Scientist: The binder covers a patch of strands and loops, rich in arginine, lysine and tyrosine, on a putative ATP-dependent zinc protease domain-containing protein from Pseudomonadaceae.

The target is: MSRVLPSLGLLALLSCSVFAAEPEPTIYGRYEYIHLDELGKTLRAKMDTGAMTASLSARDIKRFERDGEKWVRFRLAMDGADDTLYEHRLVRVSRIKARNEEQDVDDEEEERSQNSAKRPVIEMQLCIGDHQRMIEVNLADRSHFRYPLLIGAQAIDKLDGAIDPSRKYTAGRPDC

The starting 64-residue minibinder is: MSEEKIEKFYEEFKELMEENGVKDFEAFMDLFDEFEDYLEAQGANERDIQYLFIRQRKYFRSLQ

The predicted pose of the binder on its target:
């Protein structure tokens, strides 16, 4: 009887492994350039897996209704911004608790929740590198923070991304 | 880090801004992002770097 059975088993293993390639995640740095179509602007962003929802620095934030639809208006709160007034459909209102997960609230609960930061949420088309995704972005005054835009875990997941905190600006300038 | 070291880094970055002719906030951010690597190599923590950033941004704003 031949003792070559181990060689046949090895060939079978090689055949299986040729067909099972997993796509690699896109590696982003701790900071990236992000274009937001609704602003027509490219911003520096902090890539933050510790936050769920992306956050954009805004001031003069006012919710309103137009033709029975909920809206929000705002200006950018960052160095070098002009006084452009943006208006967007409101998706929801979130309450951000200190070091807790984000919650959705309705308009009637806003006034009763006296100790929370309530943030309007809108949708924006994000471009990072050559990747384009529709994401949710909350609005808050972040002008005291270093970066006007924070990209959270939901957006990073939609990008099939992973963060290397030792690197910066790995995607280059947005090119969508 | 010590207050003396923080003041030294503040002055170092201020000199870099002047040498590089930093005129707008984009150039300021580019230079500070590079300076962060130097600060981390010197053992600066996130609080110190944020404190330096706030002070340097205030100086930059005063030139506008």
């Amino acid at each position: 009887m031949s003792r070559v059975l181990p060689s046949l088993g090895l060939l079978a293993l090689l055949s299986c492994s040729v067909f099972a390639a997993e796509p690699e995640p896109t590696i982003y740095g701790r900071y990236e350039y992000i274009h937001l179509d609704e602003l027509g602007k490219t911003l520096r962003a902090k890539m933050d897996t510790g936050a769920m929802t992306a956050s954009l620095s805004a001031r003069d934030i006012k919710r309103f209704e137009r033709d029975g639809e909920k809206w929000v208006r705002f200006r950018l709160a960052m160095d070098g911004a002009d006084d452009t007034l943006y208006e967007h459909r409101l998706v929801r209102v979130s309450r951000i608790k200190a070091r807790n997960e984000e919650q959705d609230v309705d308009d009637e609960e806003e006034e009763r929740s006296q100790n929370s930061a309530k943030r309007p949420v809108i949708e924006m088309q994000l471009c990072i590198g050559d990747h384009q995704r529709m994401i949710e972005v909350n609005l808050a005054d972040r002008s005291h923070f270093r970066y006007p835009l924070l990209i959270g875990a939901q957006a990073i997941d939609k990008l099939d991304g992973a963060i290397d905190p030792s690197r910066k600006y790995t995607a280059g300038r947005p090119d969508c | 880090m010590s207050e003396e070291k923080i003041e030294k880094f503040y002055e170092e970055f201020k000199e870099l801004m002047e040498e590089n002719g930093v005129k707008d906030f984009e150039a300021f951010m580019d230079l500070f992002d590079e300076f962060e690597d130097y600060l981390e190599a010197q053992g600066a923590n996130e609080r110190d770097i944020q404190y330096l950033f706030i002070r340097q941004r205030k100086y930059f704003r005063s030139l506008q």

Colleague: Its second helix lays acidic side chains against that patch, with the third helix alongside. All structures and outcomes here come from computation rather than experiment.

Scientist: Do p.Asp30Trp, p.Arg57Leu and p.Arg61His make the binder less effective?

Colleague: Yes, less effective, by prediction. Originally, Asp30 forms a salt bridge with target Arg44, Arg61 forms one with target Asp79, and Arg57 hydrogen-bonds to the target backbone at Ser143 and Phe145. The variant has no reliable placement, so I can only infer that losing those charged groups hurts.

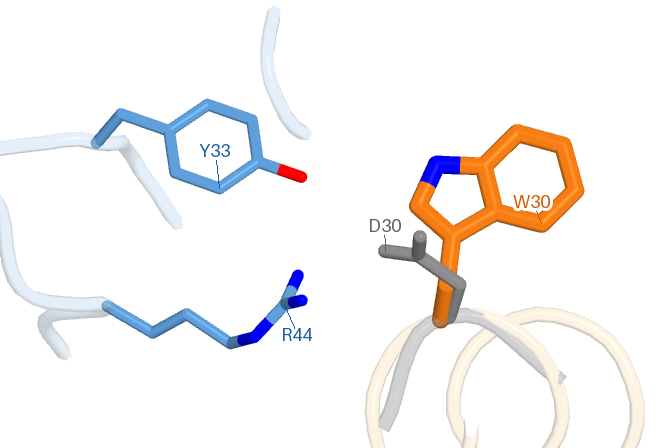
Binder p.Asp30Trp beside target Tyr33 and Arg44, with the old side chain gray, the new one orange and target residues blue. Throughout, dashed lines are the polar contacts of just the one model drawn; some don't hold up in repeat predictions, and the text doesn't count them.

Scientist: What consequence do p.Asp30Gln and p.Arg57Asn have?

Colleague: Predicted binding becomes weaker, so the start remains the running best. Both amides can hydrogen-bond, but Gln30 has no charge to offer target Arg44, and Asn57 may be too short to reach the target backbone.

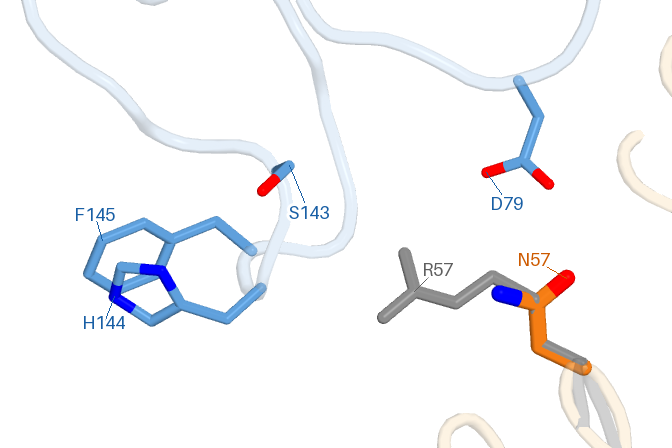
Binder p.Arg57Asn with target Asp79, Ser143, His144 and Phe145.

Scientist: Do p.Gln50Leu and p.Ile54Gln weaken binding?

Colleague: No, they are predicted to strengthen it, and both enter the running best. On the third helix, Gln50 only grazes target His144 and Arg146, whereas Leu50 rests against target Phe145. Ile54 has no lasting contact, but Gln54 hydrogen-bonds to the backbone of target His144. The nonpolar packing, the added bond or both could be responsible.

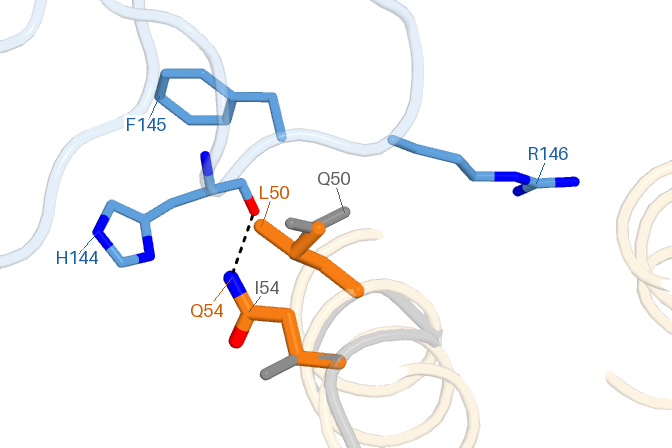
Binder p.Gln50Leu and p.Ile54Gln with target His144, Phe145 and Arg146.

Scientist: Would p.Asp30Pro with p.Phe32Leu be a step backward?

Colleague: Yes, modelled binding worsens greatly. Proline cannot keep the salt bridge to target Arg44 and probably distorts the second helix. Leucine also removes the aromatic ring lying against target Arg146.

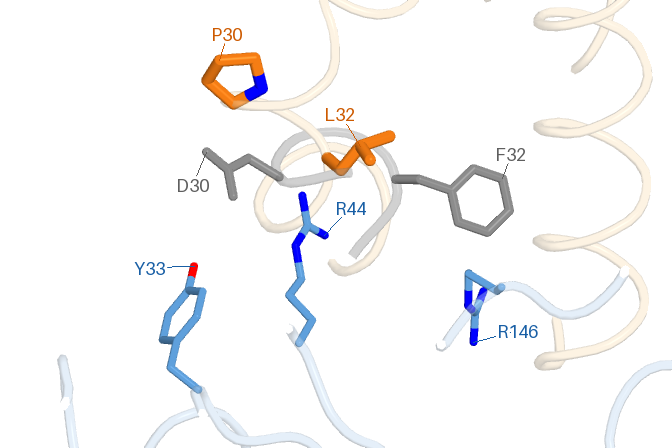
Binder p.Phe32Leu and p.Asp30Pro with target Tyr33, Arg44 and Arg146.

Scientist: Do p.Asp33Asn and p.Glu40Lys render the binder less effective?

Colleague: Yes, far less, the prediction says. In the running best, Asp33 pairs with target Arg44 and Arg146 and hydrogen-bonds to target Tyr147 and Tyr169, while Glu40 pairs with target Arg30. Neutralizing one acid and reversing the other's charge probably suits this positive surface poorly.

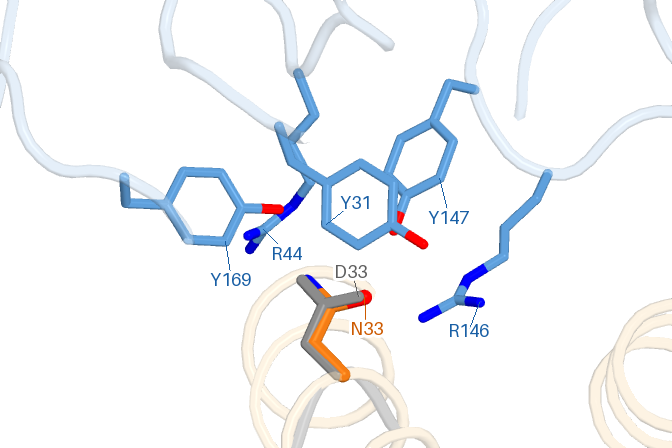
Binder p.Asp33Asn among target Tyr31, Arg44, Arg146, Tyr147 and Tyr169.

Scientist: What do p.Phe25Gln, p.Phe32Trp and p.Asp33Trp do to binding?

Colleague: It is expected to weaken. The substitutions replace the rings lying against target Asp79 and Arg146 and put a bulky, uncharged group into Asp33's polar network. Crowding is plausible, though no dependable structure shows it.

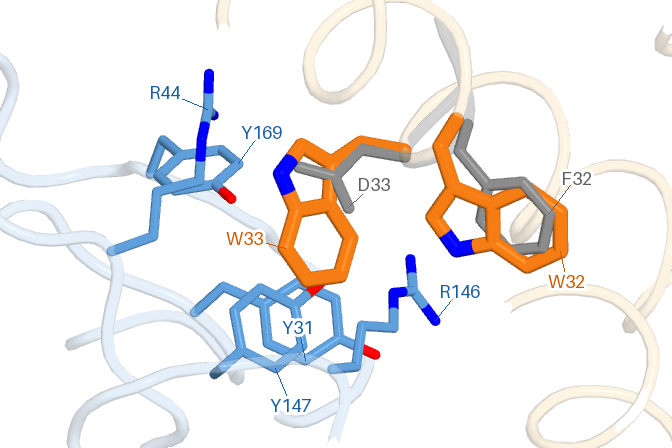
Binder p.Asp33Trp and p.Phe32Trp with target Tyr31, Arg44, Arg146, Tyr147 and Tyr169.

Scientist: Does p.Asp33Glu with p.Gln54Leu weaken binding?

Colleague: Yes, severely, in the prediction. Glu33 keeps the charge facing target Arg44 but adds a carbon, and leucine's side chain cannot hydrogen-bond to target His144. The new contacts are uncertain, and this step cannot separate the two effects.

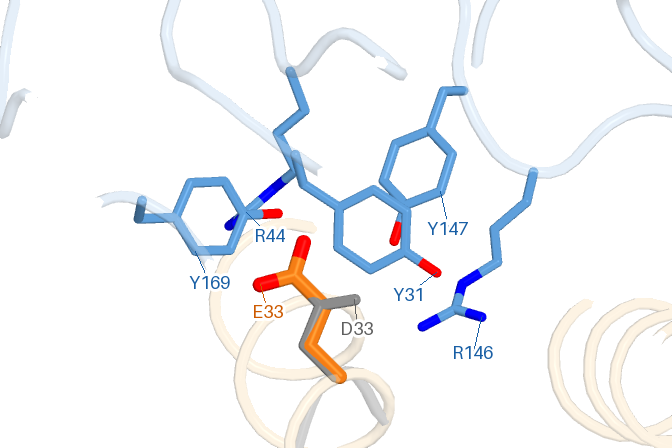
Binder p.Asp33Glu with target Tyr31, Arg44, Arg146, Tyr147 and Tyr169.

Scientist: Would p.Phe32Asp and p.Asp33Ile set the binder back?

Colleague: Yes, computed binding is far worse. Position 32 loses its ring against target Arg146, and isoleucine cannot reproduce Asp33's salt bridges or side-chain hydrogen bonds. An acid placed next door apparently does not compensate, perhaps because neighboring helix positions point in different directions.

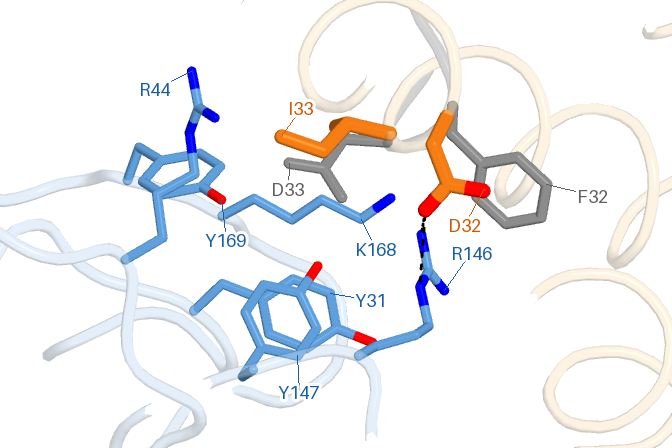
Binder p.Asp33Ile and p.Phe32Asp with target Tyr31, Arg44, Arg146, Tyr147, Lys168 and Tyr169.

Scientist: Is the binder less effective with p.Asp33Glu and p.Phe53Val?

Colleague: Yes, it is predicted to be much less effective. Phe53 presents a broad face to target Arg146, which the small valine probably cannot match. The longer acid might also disturb the fit near target Arg44, but the variant cannot be placed with any certainty.

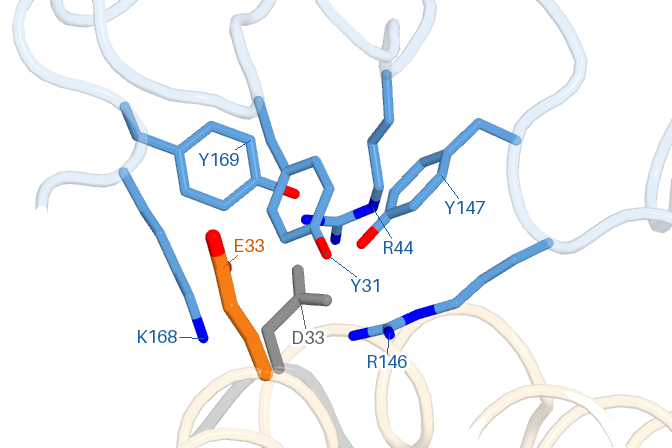
Binder p.Asp33Glu among target Tyr31, Arg44, Arg146, Tyr147, Lys168 and Tyr169.

Scientist: What follows from p.Glu40Asp and p.Leu50Tyr?

Colleague: Modelled binding becomes much weaker. The shorter acid may struggle to reach target Arg30, and tyrosine may be too large for Leu50's spot against target Phe145. Neither idea has a trustworthy structure behind it.

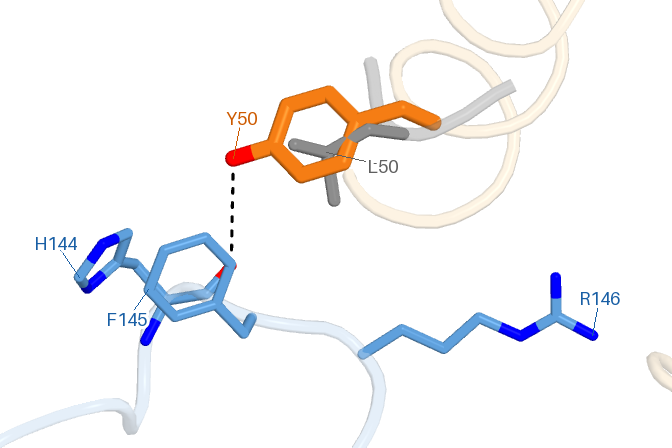
Binder p.Leu50Tyr beside target His144, Phe145 and Arg146.

Scientist: Do p.Lys5Glu, p.Asp24Ser and p.Gln54Leu weaken binding?

Colleague: Yes, they are predicted to. Position 5, in the first helix, and position 24, in a loop, make no stable target contact before or after. Leu54 merely brushes target His144, where Gln54 bonds to the backbone. That lost bond is the likeliest cause, though it is not isolated.

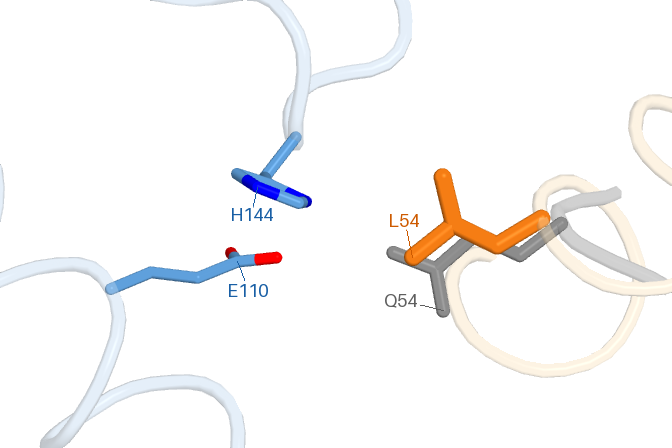
Binder p.Gln54Leu with target Glu110 and His144.

Scientist: Would p.Phe25Lys with p.Asp30Glu be a step backward?

Colleague: Yes, a long one for predicted binding. Lysine could in principle pair with target Asp79, but it gives up Phe25's packing there. Glu30 keeps the charge for target Arg44 while changing its reach. Suitable charges alone seem insufficient, and the running best still carries just Leu50 and Gln54 as changes.

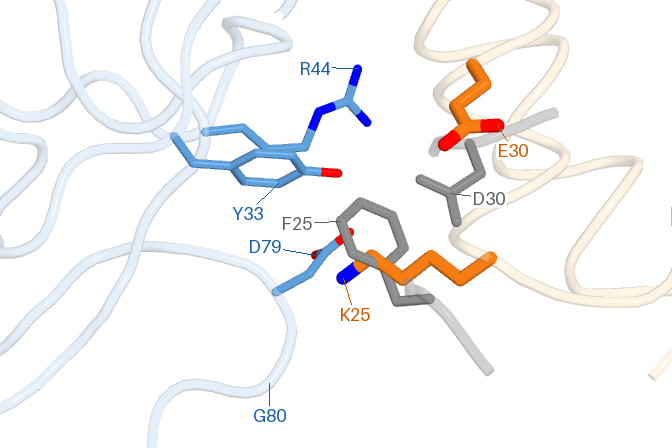
Binder p.Asp30Glu and p.Phe25Lys with target Tyr33, Arg44, Asp79 and Gly80.

Scientist: Do p.Glu34Lys and p.Gln42Asn leave the binder less effective?

Colleague: No, far more effective by prediction, and both join the running best. These second-helix positions have no persistent target contact in either form, so contacts do not explain the gain. Lys34 might ease repulsion within a very acidic helix, but that is conjecture.

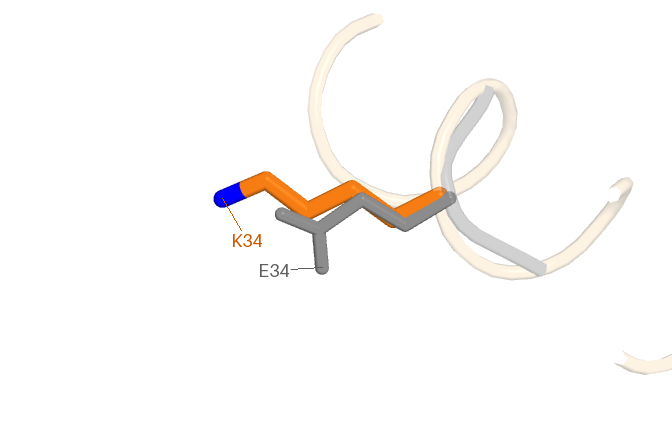
Binder p.Glu34Lys, with no target residue near enough to be drawn.

Scientist: What consequence do p.Phe25His, p.Glu26Met and p.Leu50Tyr have?

Colleague: Computed binding becomes far weaker. His25 still lies against target Asp79. Glu26, however, holds target Arg44 through a salt bridge and a backbone hydrogen bond, while Met26 hardly reaches it. Leu50 only skims target His144 and Arg146 in this running best, and Tyr50 skims that histidine. I suspect position 26 most, although Tyr50 also appears in an earlier setback.

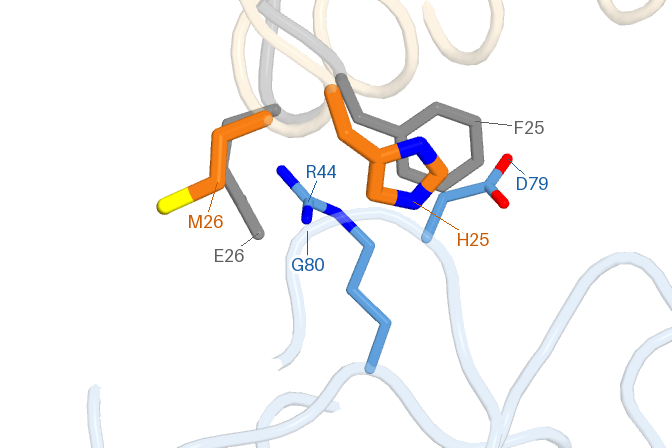
Binder p.Glu26Met and p.Phe25His with target Arg44, Asp79 and Gly80.

Scientist: Does p.Glu26Pro with p.Phe53Met weaken binding?

Colleague: Yes, sharply, as modelled. Proline removes an acid that pairs with target Arg44 and constrains the backbone, while methionine replaces the flat ring against target Arg146 with a flexible chain. Either could hurt, and no clear bound arrangement emerges.

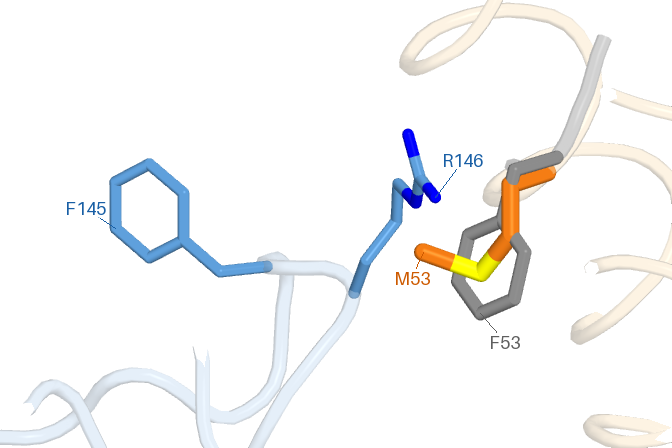
Binder p.Phe53Met beside target Phe145 and Arg146.

Scientist: Would p.Glu15Ala, p.Asp24Thr and p.Asp33Glu be a step backward?

Colleague: No, a large predicted step forward, and all three are kept. Positions 15, in the first helix, and 24 hold no steady target contact either way. Like Asp33, Glu33 pairs with target Arg44, hydrogen-bonds to target Tyr147 and Tyr169, and makes a backbone hydrogen bond with target Lys168. It gains packing against target Tyr31, while target Arg146 loses both its salt bridge to this position and its contact with binder Phe32.

The same substitution appears in two steps that fare very badly, so longer is not simply better. Those steps may suffer from losing Gln54 or Phe53, or Glu33 may depend on the other changes now present.

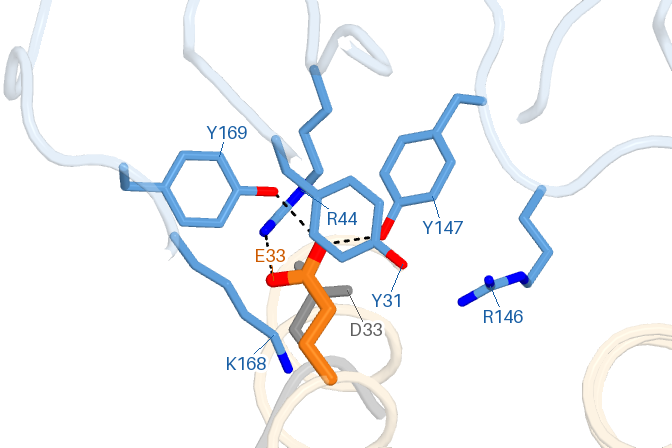
Binder p.Asp33Glu with target Tyr31, Arg44, Arg146, Tyr147, Lys168 and Tyr169.

Scientist: Which design comes out best overall?

Colleague: The one combining p.Glu15Ala, p.Asp24Thr, p.Asp33Glu, p.Glu34Lys, p.Gln42Asn, p.Gln50Leu and p.Ile54Gln. It is predicted to bind far better than the start, with a confidently modelled interface.

Its sequence is: MSEEKIEKFYEEFKALMEENGVKTFEAFMDLFEKFEDYLEANGANERDILYLFQRQRKYFRSLQ

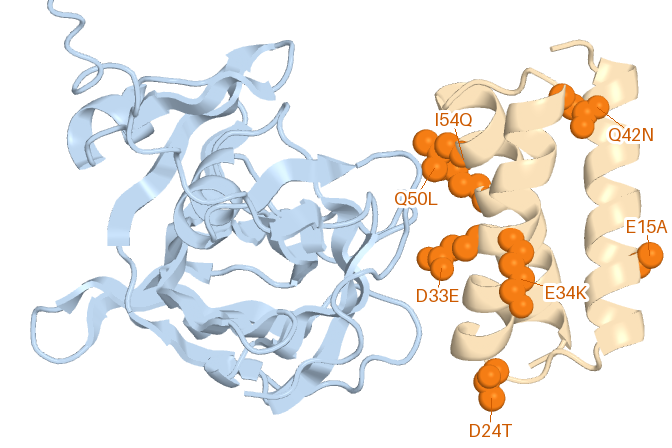
The whole final complex, with the target pale blue, the binder pale orange and side chains that differ from the start as orange spheres.

Scientist: So what does this target want from a binder?

Colleague: The predictions favor an acidic face on the second helix. Binder Glu26, Asp30 and Glu33 surround target Arg44, with the acid at 33 also engaging the target's tyrosines. Binder Glu36, Asp37 and Glu40 between them meet target Arg30, Arg146 and Lys168, while binder Phe25 and Met29 add packing.

On the third helix, they favor an aromatic ring at 53 against target Arg146, leucine at 50 by target Phe145, and glutamine at 54 for the backbone of target His144. Binder Glu46 pairs with target Lys46 and Arg146, and binder Arg57 and Arg61 with target Asp79.

They disfavor combinations that strip the interface acids of charge, put proline in the second helix, replace Phe53, or introduce Tyr50 or Leu54. Positions without target contacts deserve attention too. Since every step changes several residues, each of these preferences remains an inference.